# Substitutions in a minibinder against indole-3-pyruvate decarboxylase

The target was indole-3-pyruvate decarboxylase from Bacilli.

Target sequence: MHHSLGEGNFDDYRKMYEPITTTQAYITEDNAQLEIPRVINAALTESRPVHIHLPIDVAAKEIEVKEDYHYKMSKPADVSQYIDMVQAKLNSAERPVIITGHEINSFGLHELLEQFVNQTGIPVAQLSLGKGAFNEESPYYMGIYDGSIAEERIKYYVDHSDAILNIGAKLTDSATAGFSYQFDIDDVIMLNHRNFKMNETRDDNVAFTRFINRFTAHRFSLQWRLSYVQKACAK

Starting binder: GPIPPRTIPAGDGLDLKVEPDPVDPRRLLVTAILDGDRMLATISAPPTEAGLTLARKILRLIANAAIAKDDEEDRARRRS

Predicted structure:
């Protein structure tokens, strides 16, 4: 179930465009030269449109827009390479965790997420804005993570995890109680609907579905670590 | 009263749909539609001549890039 909080309406604008767009951009004088090419490329490489916001002060200025952008087809990077990177990290981890969120609901990725979790055995913590993203009756479900206000057991496990795989979540101010998580956000492996980020590697043409479909053809050796859920749910 | 949606031809298969922005009706939402059914982008812009001019320029660039991509893919298909 997608859960829309009406309080303050701060997410309503973002939520209106998020389900129908590949990416969004809020243009400023400082970022126009980078953001406009970025969203043009995204519009060409994805099957969904982009959304652009032009503030009044930016619109009144003579912003130079390059007229000769070359479309550069981003070929799917070697997805097997990314799977190998993630598998190596997860195989070395003592306390891995998946954080999941609203993109699962927005793009209908529930079955693929459950398939991935069943294959890897990695416990799942869900952001409150992503309620309904994961089967709460699953033995791998830990509960809600919302930063420092999360239940102490969940907060402790996530904040001290040695491998965090973010699948379809945005770790925003409101989602994490003011960025109160105690892990290094730069160490998080990001697998959102249309992109992959791990360490210095980023590829904006890796869809979650492509990652999972190739993952199922790949041997994964976490079975001997059946105790992950026990560690995550320790009494 | 609310401004009814309008679709304005912009050349080379591009149509611009202009309507009140549903998030902020004091603004306009401009949608680029290519070849009648391919939505490329939306822009929320102030209802000023400068805002609509900049929005049109950006949407034209996106449309031109999409046309160039289609041409490039057709050429690549023929070579293989």
């Amino acid at each position: 179930m997608h859960h829309s909080l009406g309080e303050g309406n701060f997410d309503d604008y973002r939520k209106m465009y998020e389900p129908i767009t590949t990416t969004q951009a809020y243009i400023t004088e400082d970022n126009a030269q980078l953001e406009i090419p970025r969203v043009i490329n995204a519009a060409l490489t994805e099957s969904r449109p982009v959304h652009i916001h032009l503030p009044i002060d930016v619109a009144a200025k003579e912003i130079e827009v390059k007229e000769d952008y070359h479309y550069k087809m981003s070929k799917p990077a070697d997805v097997s390479q990314y799977i190998d990177m993630v598998q190596a990290k997860l195989n070395s981890a003592e306390r891995p965790v998946i954080i999941t969120g609203h993109e699962i609901n927005s793009f209908g990725l529930h079955e693929l997420l459950e398939q991935f979790v069943n294959q890897t055995g990695i416990p799942v913590a869900q952001l409150s804005l992503g309620k309904g993203a994961f089967n709460e009756e699953s033995p791998y479900y830990m509960g809600i993570y919302d930063g420092s206000i999360a239940e102490e057991r969940i907060k402790y496990y996530v904040d001290h995890s040695d491998a965090i795989l973010n699948i379809g979540a945005k770790l925003t101010d409101s989602a994490t109680a003011g960025f109160s998580y105690q892990f290094d956000i730069d160490d998080v492996i990001m697998l959102n609907h249309r992109n992959f980020k791990m360490n210095e590697t980023r590829d904006d043409n890796v869809a979650f579905t492509r990652f999972i479909n190739r993952f199922t053809a790949h041997r994964f050796s976490l079975q001997w670590r059946l105790s992950y859920v026990q560690k995550a749910c320790a009494k | 009263g609310p401004i009814p949606p309008r679709t304005i031809p912009a050349g080379d298969g591009l149509d611009l749909k202009v309507e009140p922005d549903p998030v902020d009706p004091r603004r306009l939402l401009v949608t680029a539609i290519l070849d009648g059914d391919r939505m490329l982008a939306t822009i929320s812009a102030p209802p000023t001549e400068a805002g609509l001019t900049l929005a049109r320029k950006i949407l034209r660039l996106i449309a031109n890039a999409a046309i160039a991509k289609d041409d490039e893919e057709d050429r690549a298909r023929r070579r293989s």

Every structure and binding effect described here was predicted by computation, not measured.

## Round 1: Ala65Arg

Ala65Arg, in the binder's helix, ranked about level with the starting design, which remained the template. Arginine kept alanine's contact with target Leu44 and added a hydrogen bond to the backbone of target Tyr69. The cost of holding a flexible side chain still may have offset that bond.

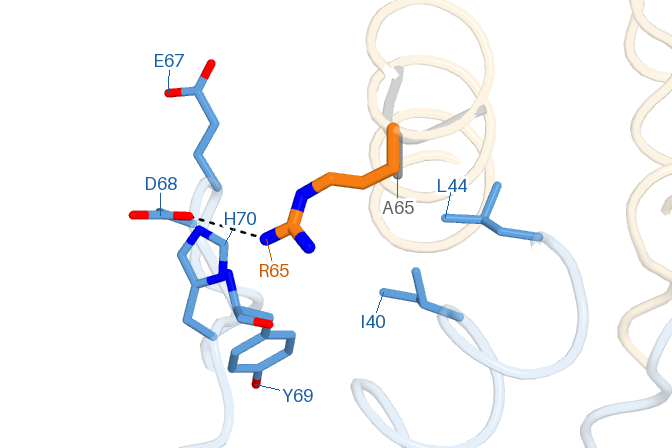
Ala65Arg near target Leu44 and Tyr69, with the old side chain gray, the new one orange and target residues blue. The close-ups each come from a single predicted structure, whose polar contacts are dashed; only those that persist from model to model count as bonds in the text.

## Round 2: Val23Asp/Ala45Val/Leu61Tyr/Glu72Leu

Val23Asp/Ala45Val/Leu61Tyr/Glu72Leu scored below the template and was dropped. The variant could not be placed reliably on the target. In the template, loop residue Val23 had rested against target Tyr13, Met16 and Tyr17, and helix residue Leu61 against target Val65, Glu67 and Tyr69. A charge on the first, largely hydrophobic patch or a bulky ring on the second could have hurt, but neither was tested alone.

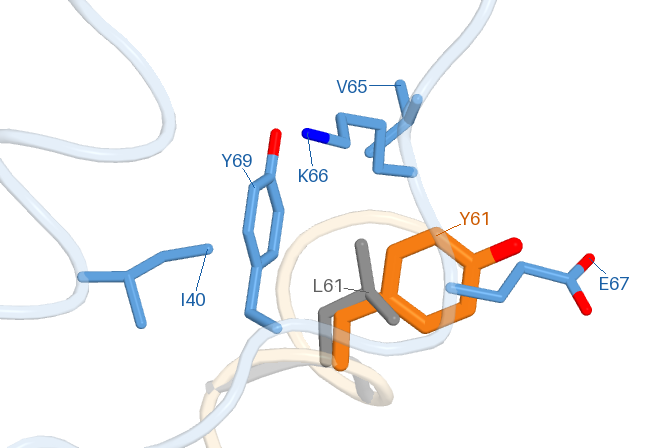
Leu61Tyr laid onto the earlier pose, near target Val65, Glu67 and Tyr69.

## Round 3: Ile62Met

Ile62Met was predicted to be advantageous and became the template. Both side chains reached from the binder's helix to target Ile40. Elsewhere, binder Ala41 gained contact with target Val50 and binder Asp21 hydrogen-bonded to target Tyr13, while binder Ala65 eased away from target Leu44. Flexible, unbranched methionine may have let the two surfaces settle together better.

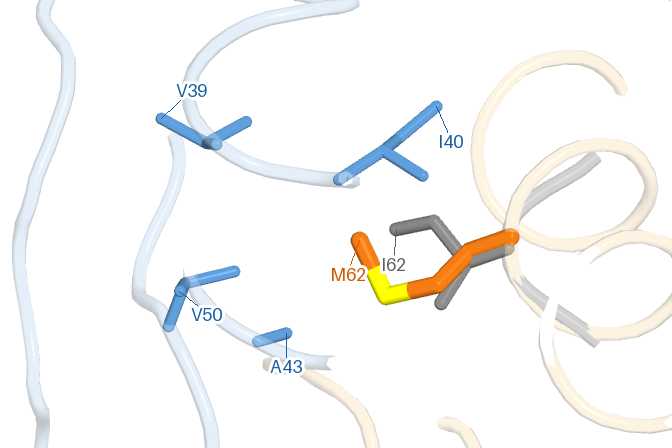
Ile62Met near target Ile40 and Val50, with the old binder laid onto the new pose.

## Round 4: Lys57Pro

With Lys57Pro the design ranked worse, so lysine stayed. It had formed a salt bridge with target Glu67, whereas proline made no lasting target contact. Proline also lacks the backbone amide hydrogen that a helix uses for its internal bonds, so distortion may have added to the loss.

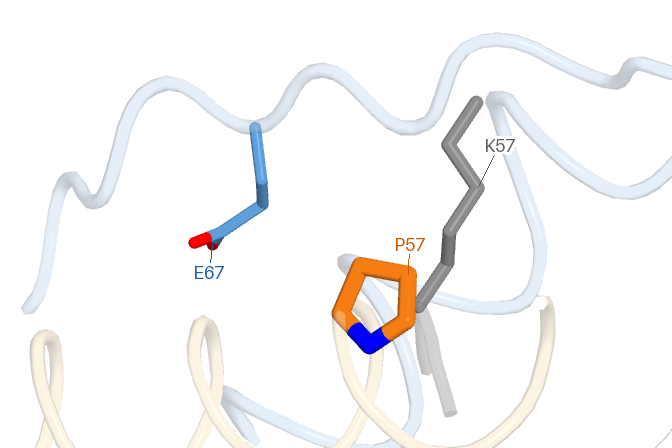
Lys57Pro beside target Glu67.

## Round 5: Leu40Trp/Thr42Ser/Ser44Met/Lys69Trp

Leu40Trp/Thr42Ser/Ser44Met/Lys69Trp scored far below the template and was discarded. Binder positions 40, 42 and 44 lay in the fourth strand, which paired backbone to backbone with target Val50, Ile52 and Leu54. That pairing survived, but the pose shifted. Binder Met44 reached target Tyr13, Trp40 met target Asn213, and position 69 traded target Leu44 for Met73 and Pro76. Binder Arg27 lost its hold on target His53 and Leu54. The combined bulk may have displaced the binder.

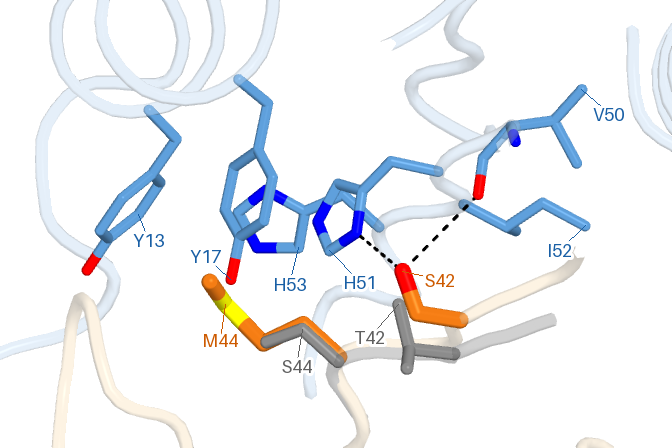
Ser44Met and Thr42Ser near target Tyr13, His51 and His53, with the old binder laid onto the new pose.

## Round 6: Leu29Tyr/Ser44Glu/Ala65Glu/Arg77Asn

Leu29Tyr/Ser44Glu/Ala65Glu/Arg77Asn was predicted to be severely damaging and was not kept. No dependable pose emerged, leaving only the old contacts as clues. Binder Ser44 had lain against target His53, and binder Ala65 had grazed target Ile40, Leu44 and Tyr71. Larger, charged glutamates might have suited neither site, although the other substitutions could also have contributed.

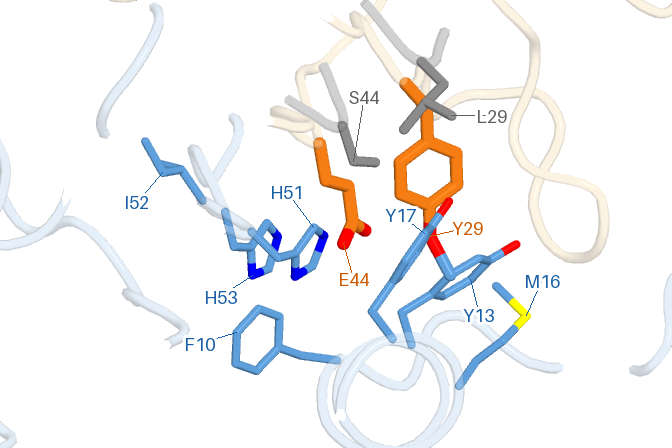
Ser44Glu and Leu29Tyr with target Tyr13, Tyr17, His51 and His53.

## Round 7: Val23Ile/Ile43Leu/Ser44His/Glu73Ile

The template stood after Val23Ile/Ile43Leu/Ser44His/Glu73Ile ranked far worse. Binder Ile23 only brushed target Asp12, where valine had nestled against target Tyr13 and Met16. Binder His44 kept the strand pairing but lost contact with target His53. Binder Leu43 still touched target Ile52 and Leu54, and position 73 stayed off the interface, making positions 23 and 44 the likelier suspects.

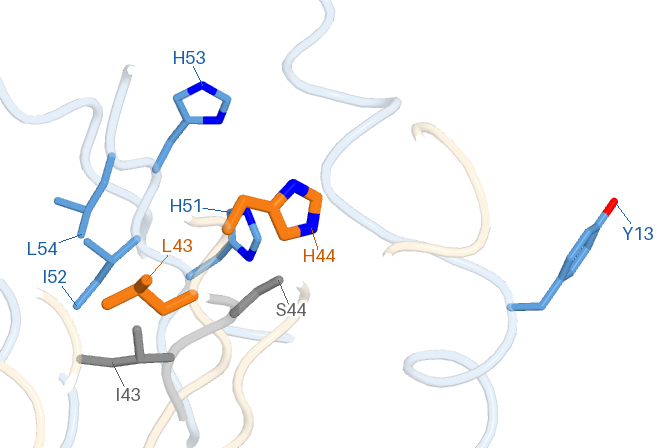
Ser44His and Ile43Leu beside target Ile52, His53 and Leu54.

## Round 8: Val23Leu/Leu29Val/Ile43Leu/Ala50Arg

Val23Leu/Leu29Val/Ile43Leu/Ala50Arg scored above the template and replaced it. In the binder's helix, Ala50 had hardly reached target Ala59, but the longer, positive arginine formed a salt bridge with target Glu62. Binder Leu23 covered target Asp12 as well as Tyr13 and Met16. Binder Val29 remained peripheral, and Leu43 kept isoleucine's partners. The salt bridge and broader loop contact were plausible sources of the gain, though this round could not separate them.

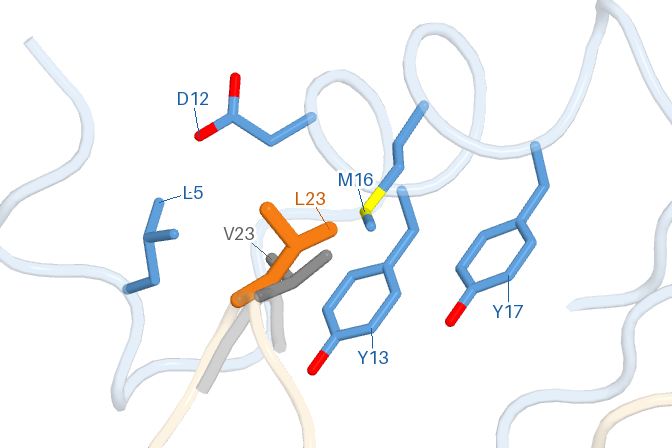
Val23Leu near target Asp12, Tyr13 and Met16.

## Round 9: Asp21Leu/Met39Ile/Leu61Met/Met62Leu

Asp21Leu/Met39Ile/Leu61Met/Met62Leu ranked far worse and was set aside. In the binder's loop, Leu21 touched target Tyr13, Met16 and Tyr17 but could not make aspartate's hydrogen bond to that Tyr13. Its neighbors Pro22 and Leu23 lost contact with target Met16 and Tyr13, respectively. Binder Ile39 stayed on target Pro49, Leu62 stayed on target Ile40, and Met61 added target Val65. The disturbed loop, or the removal of the favorable Met62, may have outweighed the new hydrophobic contacts.

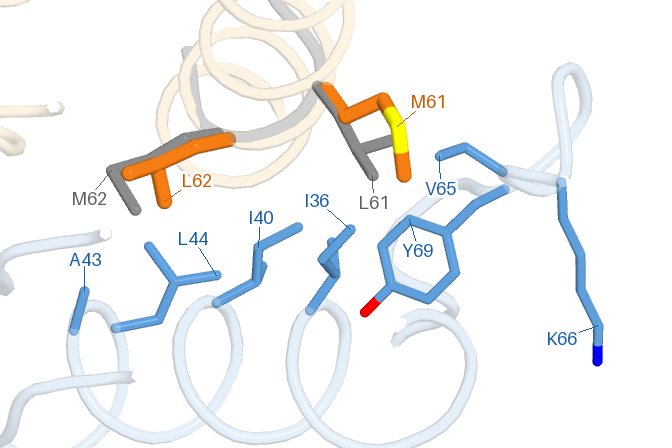
Leu61Met and Met62Leu near target Ile40, Val65 and Tyr69, with the old binder laid onto the new pose.

## Round 10: Leu54Tyr/Arg56Met/Lys57Leu/Leu61Val

The helix substitutions Leu54Tyr/Arg56Met/Lys57Leu/Leu61Val ranked better and were carried forward. Binder Leu54 had contacted target Leu54 and Ile63. Tyrosine instead lay against target Ala59 and Ile63 and hydrogen-bonded to the backbone of target Lys61 and Ile63. Loops often leave backbone groups free, which could explain a preference for a ring with a polar tip.

Binder Leu57 exchanged lysine's salt bridge for packing against target Val65 and Glu67. Binder Val61 kept target Tyr69 while swapping target Ile40 for Glu67, and Met56 made no stable contact. The gain could be credited only to the set.

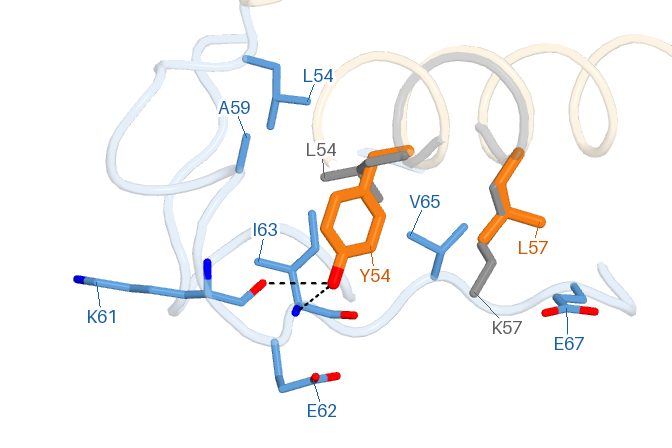
Leu54Tyr and Lys57Leu near target Ala59, Lys61, Ile63, Val65 and Glu67.

## Round 11: Ser44Asn

Ser44Asn was predicted to be damaging, and serine was retained. Asparagine preserved the backbone bonds to target Ile52 and Leu54 and leaned on target His53, while binder Arg27 lost its contact with that histidine. Even a modestly larger side chain may therefore have crowded a useful neighbor.

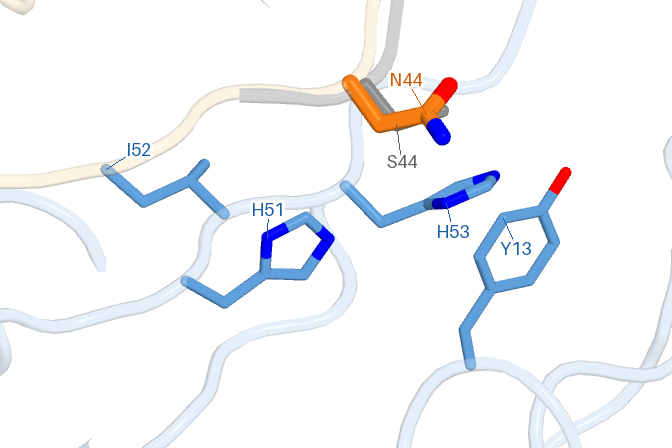
Ser44Asn beside target Tyr13, Ile52 and His53.

## Round 12: Leu40Phe

Leu40Phe scored far below the template and was rejected. The backbone bond to target Val50 persisted, but binder Ala41 lost its packing against that valine, and binder Thr42 lost target Tyr17. The rigid ring may have unsettled the strand, although these contacts did not fully explain so large a drop.

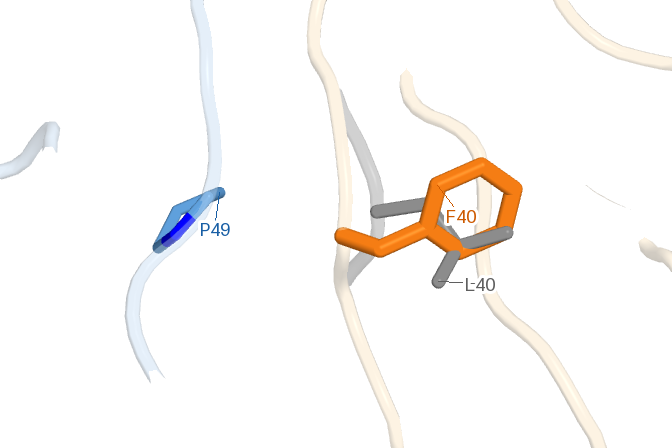
Leu40Phe beside target Pro49.

## Round 13: Leu57Pro

Leu57Pro was predicted to be highly damaging, leaving the template unchanged. Proline still touched target Val65 but no longer Glu67. Earlier in the helix, binder Arg50 shifted toward target Ala60, losing its salt bridge with target Glu62 and its bond to the backbone of target Lys61. Together with round 4, this suggested that position 57 needed to support a regular helix.

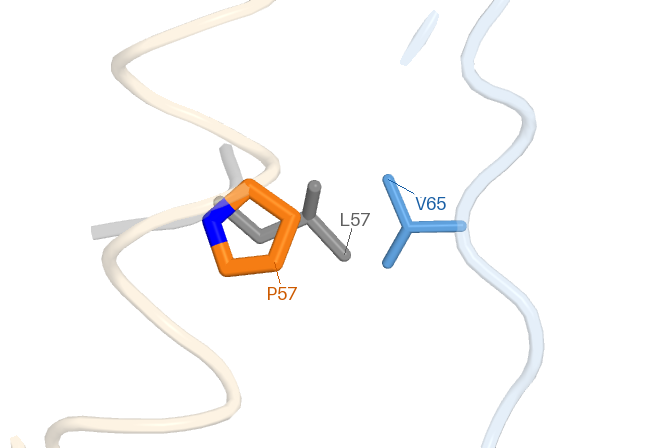
Leu57Pro beside target Val65, with the old binder laid onto the new pose.

## Round 14: Arg50Ala

The reversion Arg50Ala ranked worse and was not adopted. Alanine merely skimmed target Ala59 and Ala60, giving up the salt bridge with target Glu62 and the hydrogen bonds to the backbone of target Ala59 and Lys61. Binder Tyr54 also lost its bond to target Lys61. This single substitution isolated a predicted benefit of arginine.

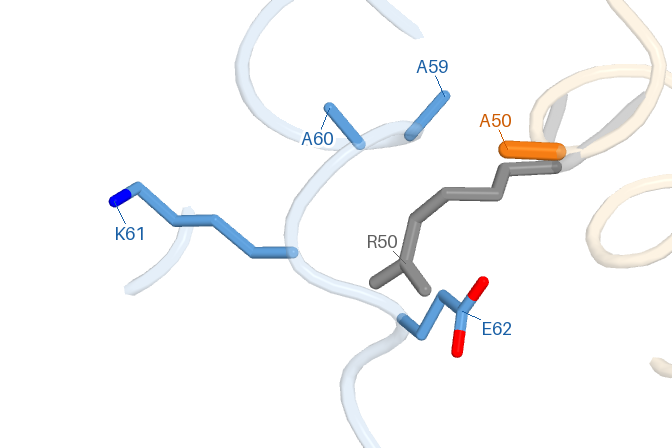
Arg50Ala near target Ala59, Ala60, Lys61 and Glu62.

## Round 15: Arg27Met/Arg38Lys/Leu40Glu/Arg50Gln

Arg27Met/Arg38Lys/Leu40Glu/Arg50Gln scored far below the template and went no further. Its position on the target was uncertain. In the template, loop residue Arg27 had rested on target His53 and bonded to the backbone of target Leu54, while binder Arg38 was marginal. Removing the charged groups at binder positions 27 and 50, or introducing one at 40, could each have contributed.

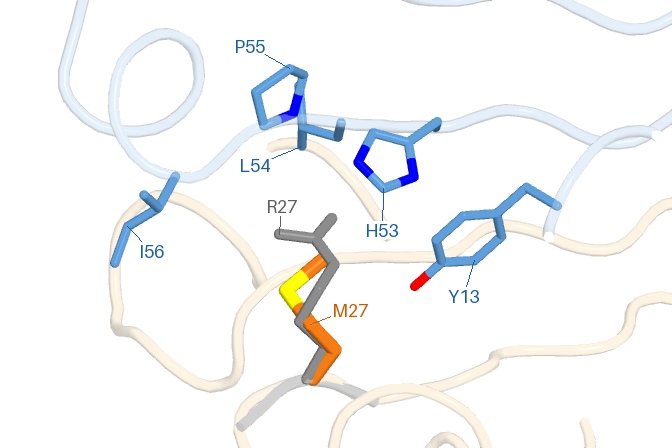
Arg27Met laid onto the earlier pose, near target His53, Leu54 and Pro55.

## Round 16: Arg50Phe

Arg50Phe ranked worse, so arginine remained. Phenylalanine made only glancing contact with target Ala59 and could supply neither the salt bridge nor the side-chain hydrogen bonds. Since alanine had also ranked worse, this site apparently rewarded polar reach more than bulk.

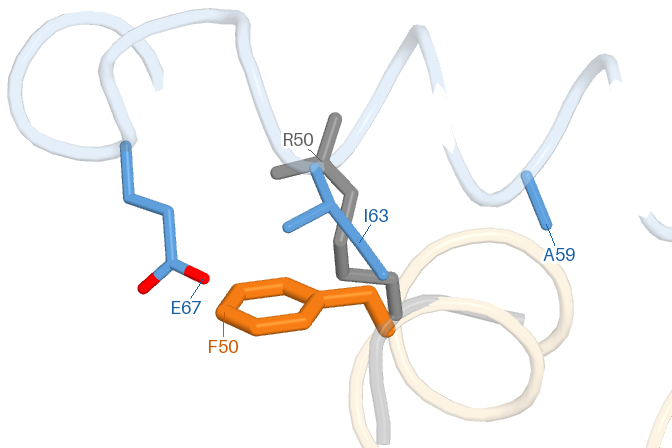
Arg50Phe near target Ala59 and Ile63, with the old binder laid onto the new pose.

## The design and its interface

The best design came from round 10 and included the substitutions of rounds 3 and 8. It ranked far better than the start, with a confidently predicted interface.

Final binder: GPIPPRTIPAGDGLDLKVEPDPLDPRRLVVTAILDGDRMLATLSAPPTERGLTYAMLILRVMANAAIAKDDEEDRARRRS

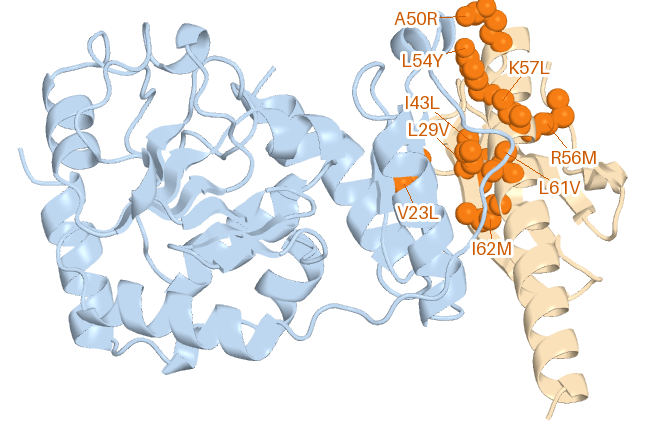
The whole final complex, with the target pale blue, the binder pale orange and side chains that differ from the start as orange spheres.

The predictions favored a binder strand, residues 40 to 44, paired with the backbone of target Val50, Ile52 and Leu54. Leucine was preferred at 40 and a small serine at 44, while Thr42 bonded to target His51 and an aliphatic residue at 43 covered target Ile52.

Along the binder's helix, they favored arginine at 50 for target Glu62 and the nearby backbone, and methionine at 62 for target Ile40. Binder Tyr54, Leu57 and Val61, supported only as a group, lined the target loop from Ala59 to Tyr69. In the binder's own loop, likewise judged from combined substitutions, they favored a hydrogen-bonding Asp21 and hydrophobic Leu23 around target Tyr13, with Arg27 on target His53.

They disfavored proline at binder position 57, alanine or phenylalanine at 50, phenylalanine at 40 and asparagine at 44. Every combination that replaced binder Leu40 or enlarged Ser44 also ranked far worse, so the predictions favored leaving those two alone.